# Side-chain replacements in a minibinder against a sigma factor domain

The target is an RNA polymerase sigma factor 70 region 4 type 2 domain-containing protein, and the binder is an 88-residue miniprotein. All structures here are computer models, and every effect on binding is predicted from them rather than measured.

Target sequence: MDKKKLERYKPLKRELLMIDKQISKLEERREALPVVMGKVQSSDHNFPFTERRVSVEMYEPKDADKIKREIARKQARKRQIKAEMEEVEEFIGSMPEGEERQVFELYYLEGMRQREVADIIGLEQSSISKRISTFLQLSYNS

Starting design: SLMEAGSGKFRGLDPEDEAEIEALIEELAEVRATSPPGIALAVFFSVFIKINKILDRFLKRRRILRETSRRLTGIDLTDADVDAILKQ

The predicted pose of the binder on its target:
């Protein structure tokens, strides 16, 4: 796990929220497509179909297909984002229980500033800075 | 090394603490070269925690020194002042 992957978590989380909103809007557009009332005659094996009609709601297939494909593309991007976020979450979740793990959860997963992390944990801000720097240096030297 | 890459953050460490950190880094490098990734990761976190404890003691010493000076003399020591005192 490197610094770039850890730092991508916050922007990926924002993108995930945006994608969810975009999918919701596309679903509303799909439901708002014009309904074209069509008449379809059906046959009854036991009864001549002379005055009975079945009305079928029809959507313009080409417009609905475009929306469906766009939803599918966004769902695919959403899965990719979730996989990247889960990689970061799993790495931090593999850290032993303790202050070091809490620092990384608050700083990278919640996106808090170092001062805010220090206040919550009850450590000095210099200790937060040192823990993050030490971790990255140990990771780079491997 | 952490000592070389830490832009002054590790200056003033006792030689014993500095040696302990270097020994921990050497231990981690050996385990990474000779052990399965799961074992190497566990040792990485163990080394990380041990180094943090050493650095917390160091940072606490610096804070106490500054607070004591301020209480007794009214003077706020600079980082250079603290480094000079701790080099003793």
């Amino acid at each position: 796990m490197d610094k770039k992957k850890l730092e991508r978590y916050k922007p990926l989380k924002r993108e995930l929220l945006m994608i969810d909103k975009q999918i919701s809007k596309l679903e509303e557009r799909r439901e708002a497509l014009p309904v074209v009332m069509g008449k379809v005659q059906s046959s009854d094996h036991n009864f001549p179909f002379t005055e009975r009609r079945v009305s079928v709601e029809m959507y313009e297939p080409k417009d609905a297909d475009k929306i469906k494909r766009e939803i599918a593309r966004k769902q695919a991007r959403k899965r990719q984002i979730k996989a990247e976020m889960e990689e970061v979450e799993e790495f931090i979740g593999s850290m032993p229980e303790g202050e070091e793990r809490q620092v990384f959860e608050l700083y990278y997963l919640e996106g808090m500033r170092q001062r805010e992390v220090a206040d919550i944990i009850g450590l000095e801000q210099s200790s937060i800075s040192k823990r993050i720097s030490t971790f990255l240096q140990l990771s780079y030297n491997s | 090394s952490l000592m070389e890459a830490g832009s002054g953050k590790f200056r003033g460490l006792d030689p014993e603490d500095e040696a302990e950190i270097e020994a921990l880094i050497e231990e981690l490098a050996e385990v990474r070269a000779t052990s399965p990734p799961g074992i190497a990761l566990a040792v990485f976190f163990s080394v990380f925690i041990k180094i943090n404890k050493i650095l917390d003691r160091f940072l606490k010493r610096r804070r106490i020194l500054r607070e004591t000076s301020r209480r007794l003399t009214g003077i706020d020591l600079t980082d250079a002042d603290v480094d000079a005192i701790l080099k003793q």

The binder rests mainly on its second helix. There, Phe44, Phe45, Phe48 and Ile51 cover a largely nonpolar target surface that includes Phe91, Met95, Phe104, Phe135 and Leu138. Further along, binder Asn52, Asp56 and Arg63 pair with target Glu100, Arg131 and Glu124, respectively. The binder's first helix reaches target Leu138, and its N-terminal loop runs past target Lys130 and Thr134.

Each round alters the parent sequence, meaning the best design so far. Replacements are always in the binder, and residues numbered above 88 belong to the target.

## Round 1

Alanine in place of Lys9, together with serine in place of Asn52, reduces predicted binding. In the parent, loop residue Lys9 lies against target Lys130, and Asn52 hydrogen-bonds to Glu100. The variant cannot be placed reliably. Serine may be too short for that bond, but either replacement could be responsible.

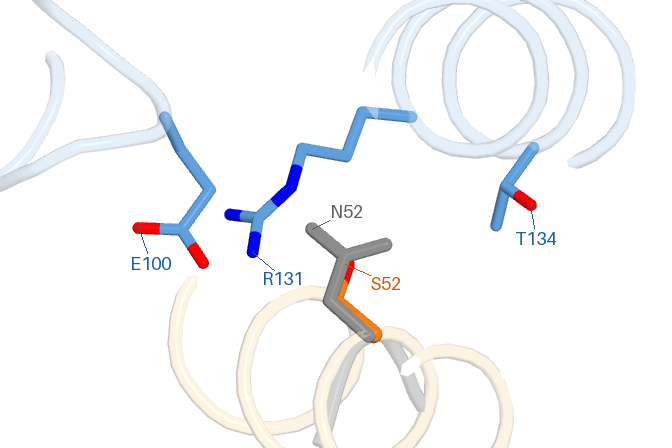
Serine (orange) in place of Asn52 (gray), overlaid on the parent pose, with target Glu100, Arg131 and Thr134 in blue. Only one of the repeated predictions is pictured each time, with dashes for its possible hydrogen bonds; the text goes by what most predictions agree on, which may be fewer bonds.

## Round 2

Glutamine in place of Phe48 is computed to be unfavorable. The parent's ring nestles among target Glu100, Phe104, Arg131, Thr134, Phe135 and Leu138, whereas the variant has no dependable pose. A flexible, polar amide probably fills this pocket poorly.

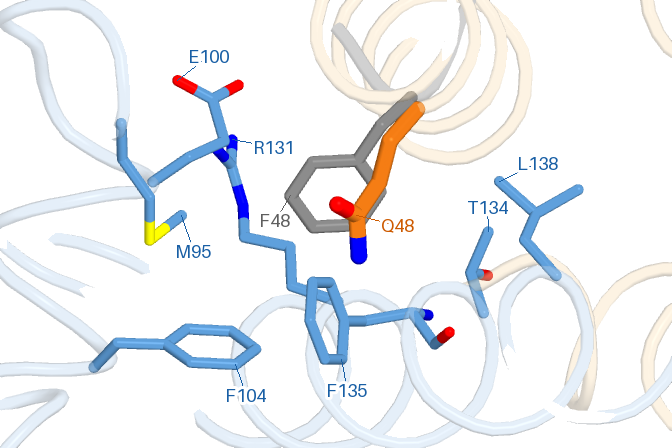
Glutamine in place of Phe48, overlaid on the parent pose near target Phe104, Phe135 and Leu138.

## Round 3

Leucine in place of Phe44 gives a poorer predicted binder. Phe44 contacts target Phe135, Leu138 and Ser139, and without it the binder's position is uncertain. Leucine is also nonpolar, so the ring's size or flatness may matter.

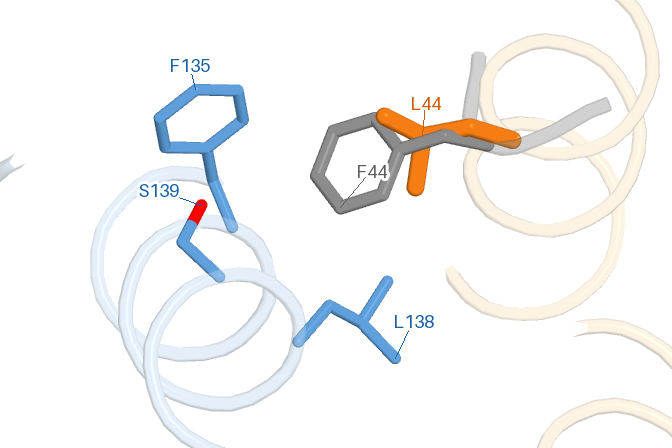
Leucine in place of Phe44, overlaid on the parent pose beside target Phe135, Leu138 and Ser139.

## Round 4

Proline in place of Lys9 improves predicted binding. Lysine touches only target Lys130, while proline keeps that contact, adds a backbone hydrogen bond to it, and reaches Ser133 and Thr134. Binder Leu2, Phe10 and Ile25 also gain contacts. Proline plausibly stiffens the loop while removing a positive charge beside Lys130. Pro9 is carried forward.

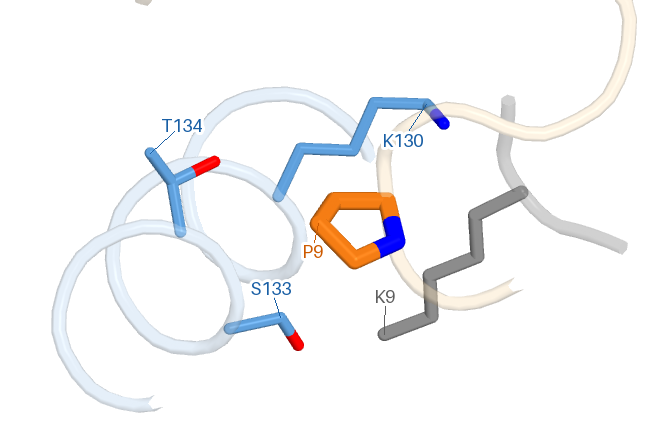
Proline in place of Lys9 near target Lys130, Ser133 and Thr134, with the old binder overlaid on the new pose.

## Round 5

Lysine in place of Arg32 is predicted to bind far worse. From the first helix, arginine hydrogen-bonds to target Ser142 and the backbone of Leu138. Lysine preserves the charge yet yields no convincing complex, suggesting that arginine's reach and branched hydrogen-bonding group are important.

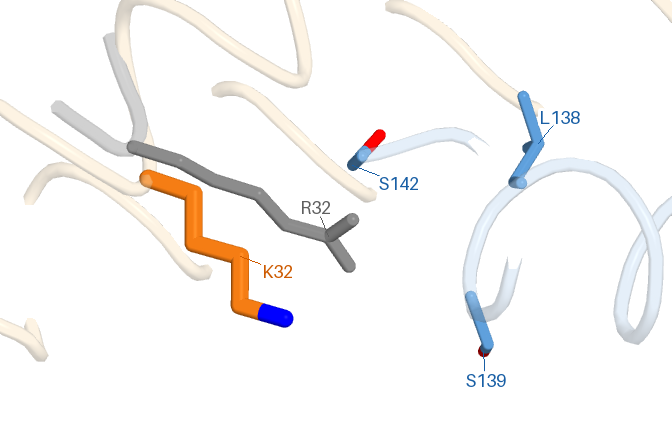
Lysine in place of Arg32, overlaid on the parent pose by target Leu138 and Ser142.

## Round 6

Lysine in place of Pro9, with valine in place of Ile51, sharply reduces predicted binding. The pair undoes the proline replacement and shortens a side chain resting on target Thr134 and Leu138. No reliable pose emerges. Round 4 implicates the lysine, but valine's share is unknown.

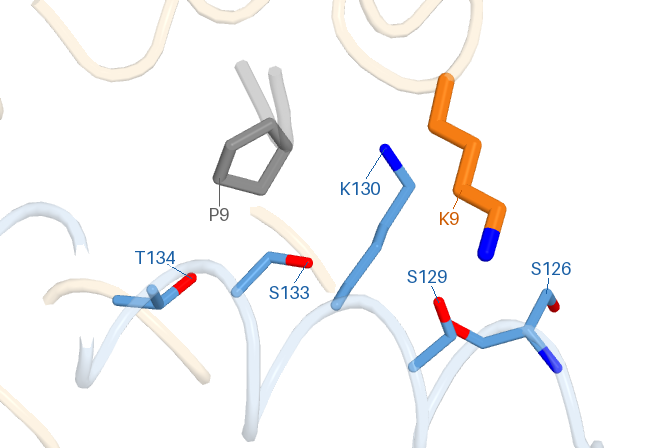
Lysine in place of Pro9, overlaid on the parent pose near target Lys130, Ser133 and Thr134.

## Round 7

Histidine in place of Phe10 and alanine in place of Ile25 make a much poorer predicted binder. Phe10 in the loop meets target Thr134, and Ile25 in the first helix meets Leu138. The variant's placement is unresolved, perhaps because nonpolar packing weakens at either site.

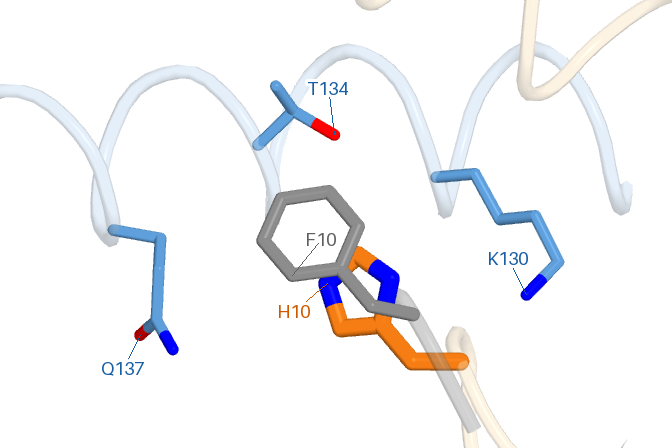
Histidine in place of Phe10, overlaid on the parent pose beside target Lys130, Thr134 and Gln137.

## Round 8

Isoleucine in place of Leu2, combined with histidine in place of Leu28, is computed to be strongly unfavorable. Loop residue Leu2 touches target Asn141, while Leu28 in the first helix only grazes Leu138 and Ser142. The variant has no trustworthy pose, and these light contacts do not explain so large an effect.

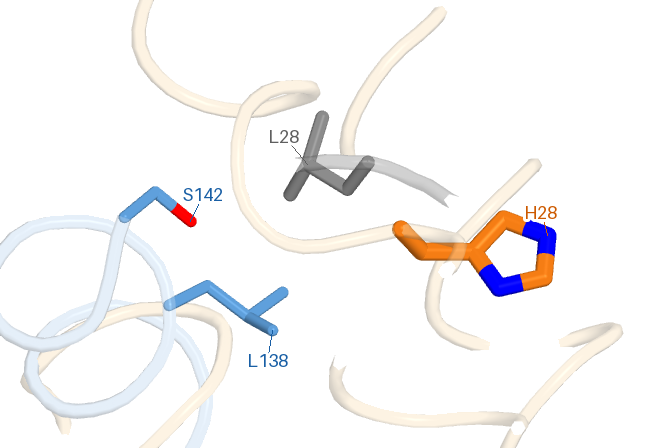
Histidine in place of Leu28, overlaid on the parent pose near target Leu138 and Ser142.

## Round 9

With tyrosine in place of Phe44, predicted binding is greatly reduced. The parent's ring lies against target Phe135 and Leu138, and the variant finds no clear position. The added hydroxyl may be crowded or buried without a partner. Alongside the leucine result, this suggests a close fit for phenylalanine.

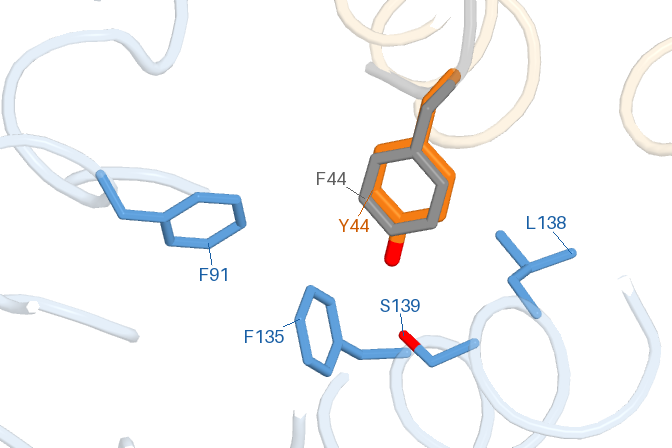
Tyrosine in place of Phe44, overlaid on the parent pose among target Phe91, Phe135 and Leu138.

## Round 10

Glutamine in place of Leu41 and glutamate in place of Leu72, both in the second helix, give a better predicted binder. Leu41 only brushes target Phe91 and Ser94, whereas glutamine's amide hydrogen-bonds to Ser94. Position 72 makes no lasting target contact in either form. Binder Phe45 loses contact with Ser94, as does Ile49 with Pro96. The new bond may help, but neither replacement is tested alone. Both enter the parent sequence.

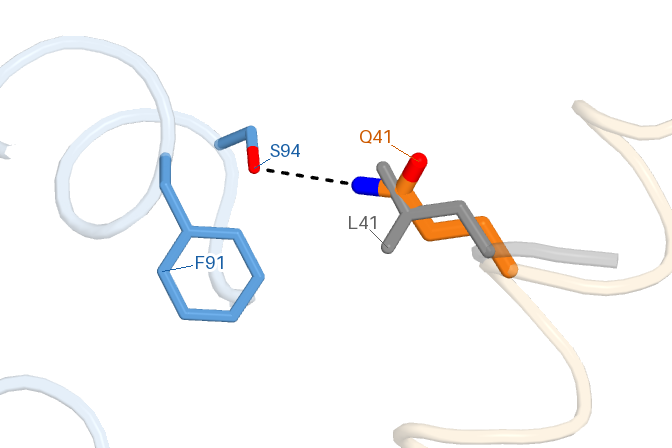
Glutamine in place of Leu41, beside target Phe91 and Ser94.

## Round 11

Valine in place of Phe48 is predicted to bind worse. Of the whole target pocket, valine reaches only Phe135, probably leaving a cavity. Binder Gln41 also loses its hydrogen bond, and Ile51 its contact with target Leu138.

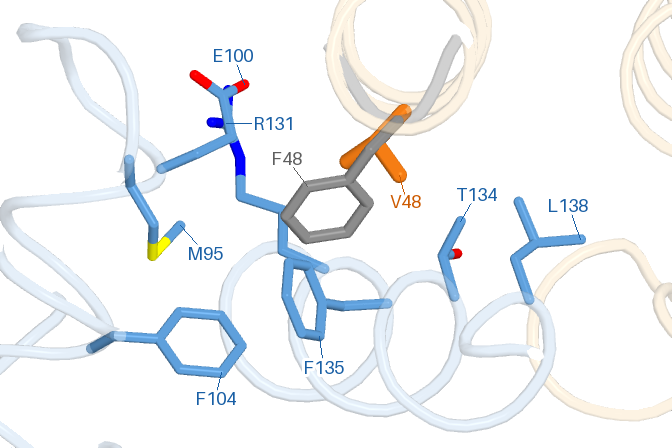
Valine in place of Phe48, among target Phe104, Phe135 and Leu138.

## Round 12

Leucine in place of Phe45 greatly reduces predicted binding. It still meets target Phe91 and Met95 but no longer Pro96, which binder Ile49 now touches. Aromatic rings stack well on proline, so that loss may matter, though the modest contact changes hardly account for the size of the effect.

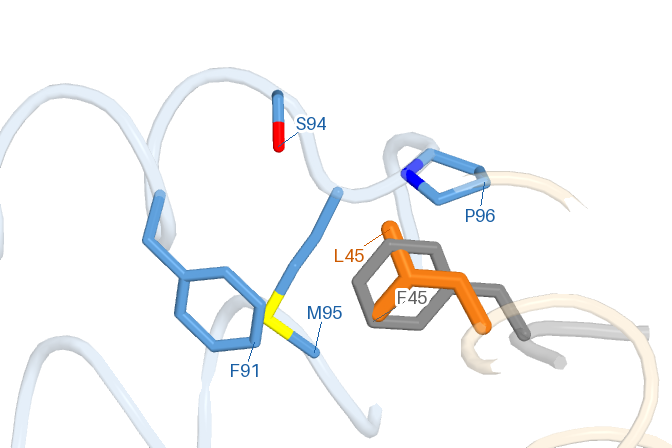
Leucine in place of Phe45, facing target Phe91, Met95 and Pro96.

## Round 13

Tryptophan in place of Phe48 leaves predicted binding essentially unchanged. The larger ring occupies the same pocket, additionally reaching target Met95 and hydrogen-bonding to the backbone of Arg131. The site appears to accept either aromatic, with no net benefit from the extra contacts. The parent sequence keeps Phe48.

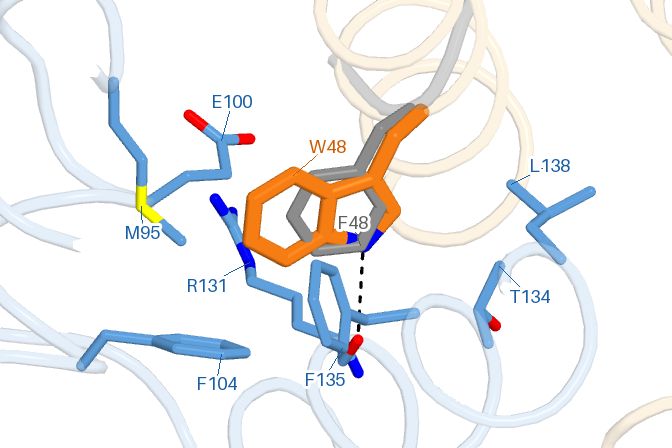
Tryptophan in place of Phe48, among target Met95, Phe104, Arg131 and Phe135.

## Round 14

Lysine in place of Leu55, in the second helix, is computed to be unfavorable. Leucine skims target Lys130 and Thr134, while lysine hydrogen-bonds to Thr134. However, binder Pro9 loses its backbone bond and its Ser133 contact, and Phe10 leaves Thr134. The new bond seems to come at the loop's expense.

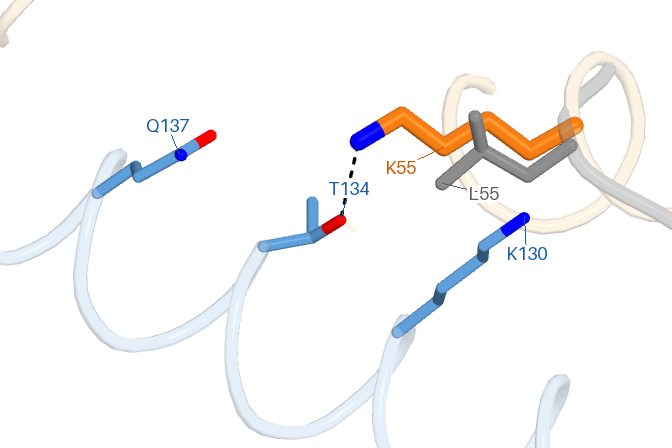
Lysine in place of Leu55, near target Lys130, Thr134 and Gln137.

## Round 15

Leucine in place of Gly6 yields a poorer predicted binder. Glycine has no consistent target contact, whereas leucine meets target Thr134 and Gln137. The same Pro9 and Phe10 contacts disappear as in round 14, suggesting that the added bulk shifts the loop.

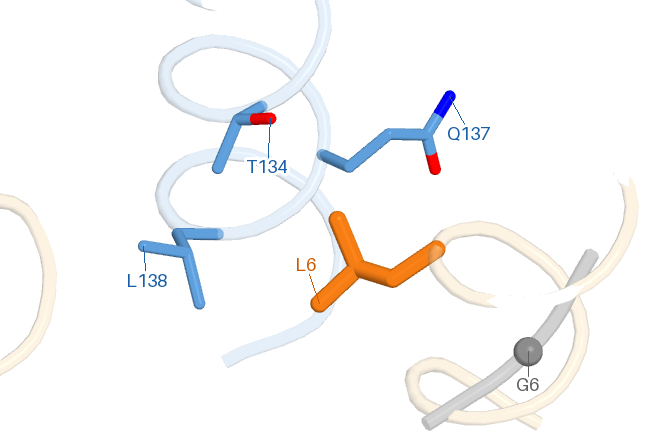
Leucine in place of Gly6 by target Thr134 and Gln137, with the old binder overlaid on the new pose.

## Round 16

A variant with serine in place of Phe45 and lysine in place of Ile49 is predicted to bind far worse. In the parent, Phe45 covers target Phe91, Met95 and Pro96, and Ile49 leans on Glu100. No credible complex results. Round 12 makes the missing ring a likely cause, although lysine may contribute.

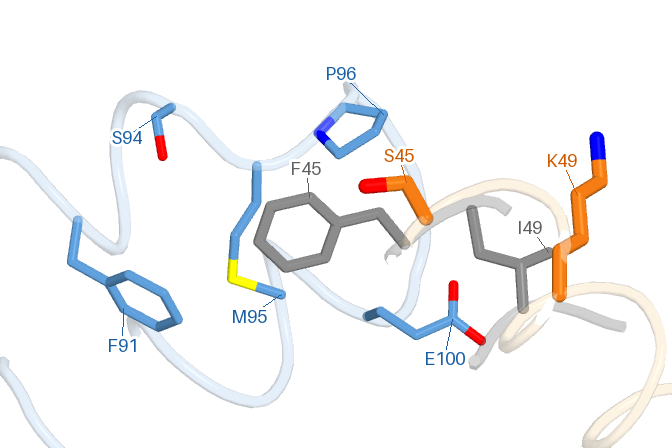
Serine in place of Phe45 and lysine in place of Ile49, overlaid on the parent pose near target Phe91, Pro96 and Glu100.

## Round 17

Tyrosine in place of Glu4, with alanine in place of Asp56, is computed to be highly unfavorable. Loop residue Glu4 scarcely reaches target Gln137 and Asn141. Asp56, despite the like-charged Glu99 nearby, hydrogen-bonds to Ser127 and forms a salt bridge with Arg131. Neither new side chain engages the target steadily. Losing the aspartate's bonds is the likelier cause, but it is not isolated.

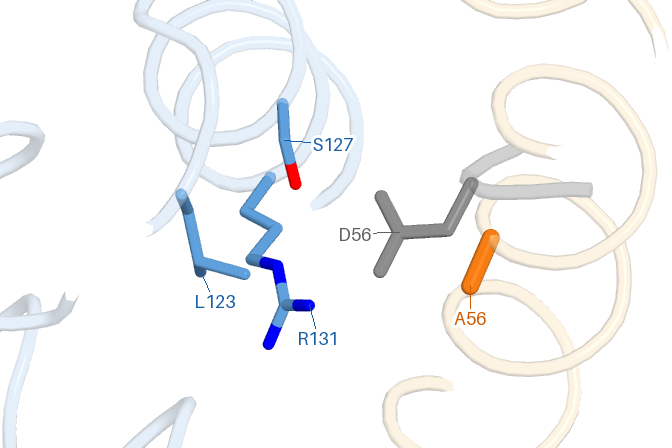
Alanine in place of Asp56, near target Ser127 and Arg131.

## Round 18

With alanine in place of Ile49 and serine in place of Phe58, predicted binding is improved. Both lie in the second helix. Alanine only grazes target Glu100, where isoleucine rests against it, and position 58 has no stable target contact before or after. Binder Leu28 gains contact with Leu138, Leu59 trades Ser126 for Glu124, and Gln41 loses its hydrogen bond. The contacts offer no clear explanation. Both replacements are kept.

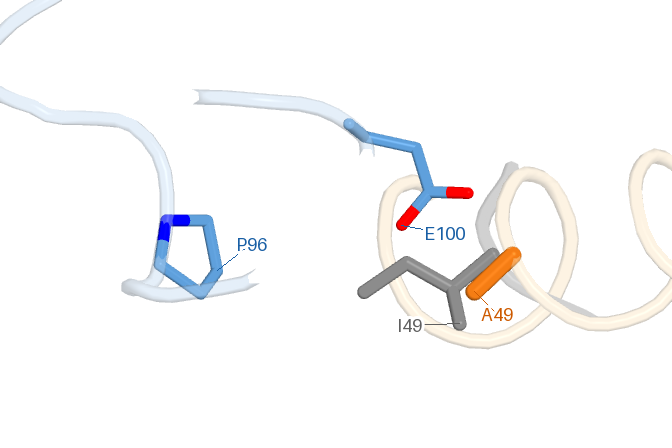
Alanine in place of Ile49, beside target Pro96 and Glu100.

## Round 19

Histidine in place of Pro9 and lysine in place of Phe48 produce a much poorer predicted binder. The pair removes the proline lying along target Lys130 to Gln137 and the ring beside Phe104 and Phe135, leaving the pose uncertain. A looser loop and a charge in the largely nonpolar pocket could both contribute.

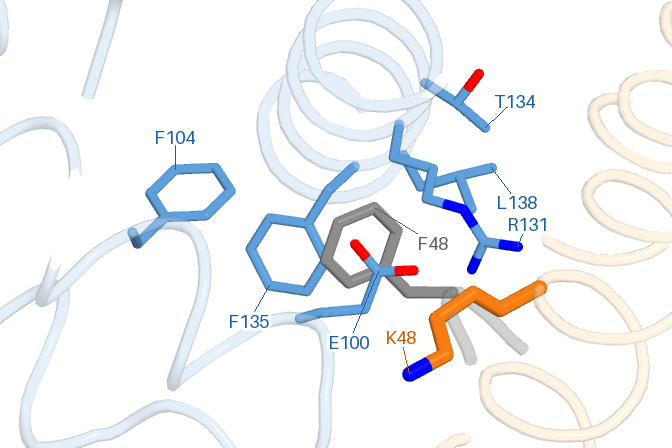
Lysine in place of Phe48, with target Glu100, Phe104, Arg131 and Phe135.

## The resulting design

The best design is that of round 18, which is predicted to bind far better than the start. It carries Pro9, Gln41, Ala49, Ser58 and Glu72.

Final sequence: SLMEAGSGPFRGLDPEDEAEIEALIEELAEVRATSPPGIAQAVFFSVFAKINKILDRSLKRRRILRETSRRETGIDLTDADVDAILKQ

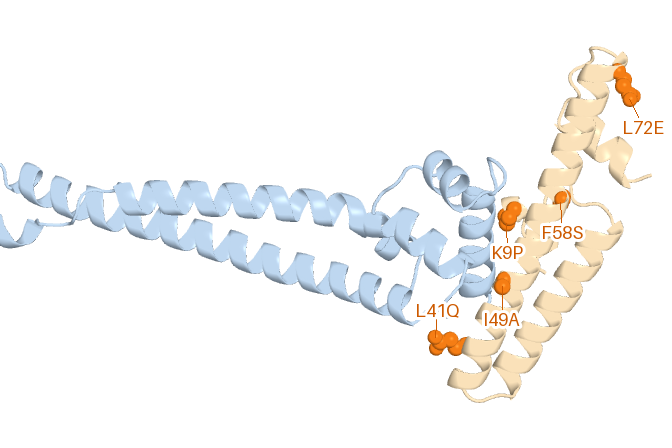
The final complex, with the target pale blue, the binder pale orange and side chains that differ from the start as orange spheres.

## What this target wants from a binder

The predictions favor an aromatic core on the binder's second helix: phenylalanine at 44 against target Phe135 and Leu138, phenylalanine at 45 over Phe91, Met95 and Pro96, and phenylalanine or tryptophan at 48 in the pocket by Phe104.

Around that core, they favor proline at binder position 9 beside target Lys130, and arginine at 32 bonding to the backbone of Leu138. Binder Ile51, Asn52 and Asp56 appear worth keeping for their packing, hydrogen bond and salt bridge, respectively, though the evidence comes only from paired replacements. The same caution applies to the polar residues at 41, 58 and 72 and to alanine at 49.

The predictions disfavor nonaromatic side chains at 44, 45 and 48, and even conservative changes such as tyrosine at 44 or lysine at 32. They also argue against new contacts with target Thr134, from binder positions 6 or 55, that cost Pro9 and Phe10 their own.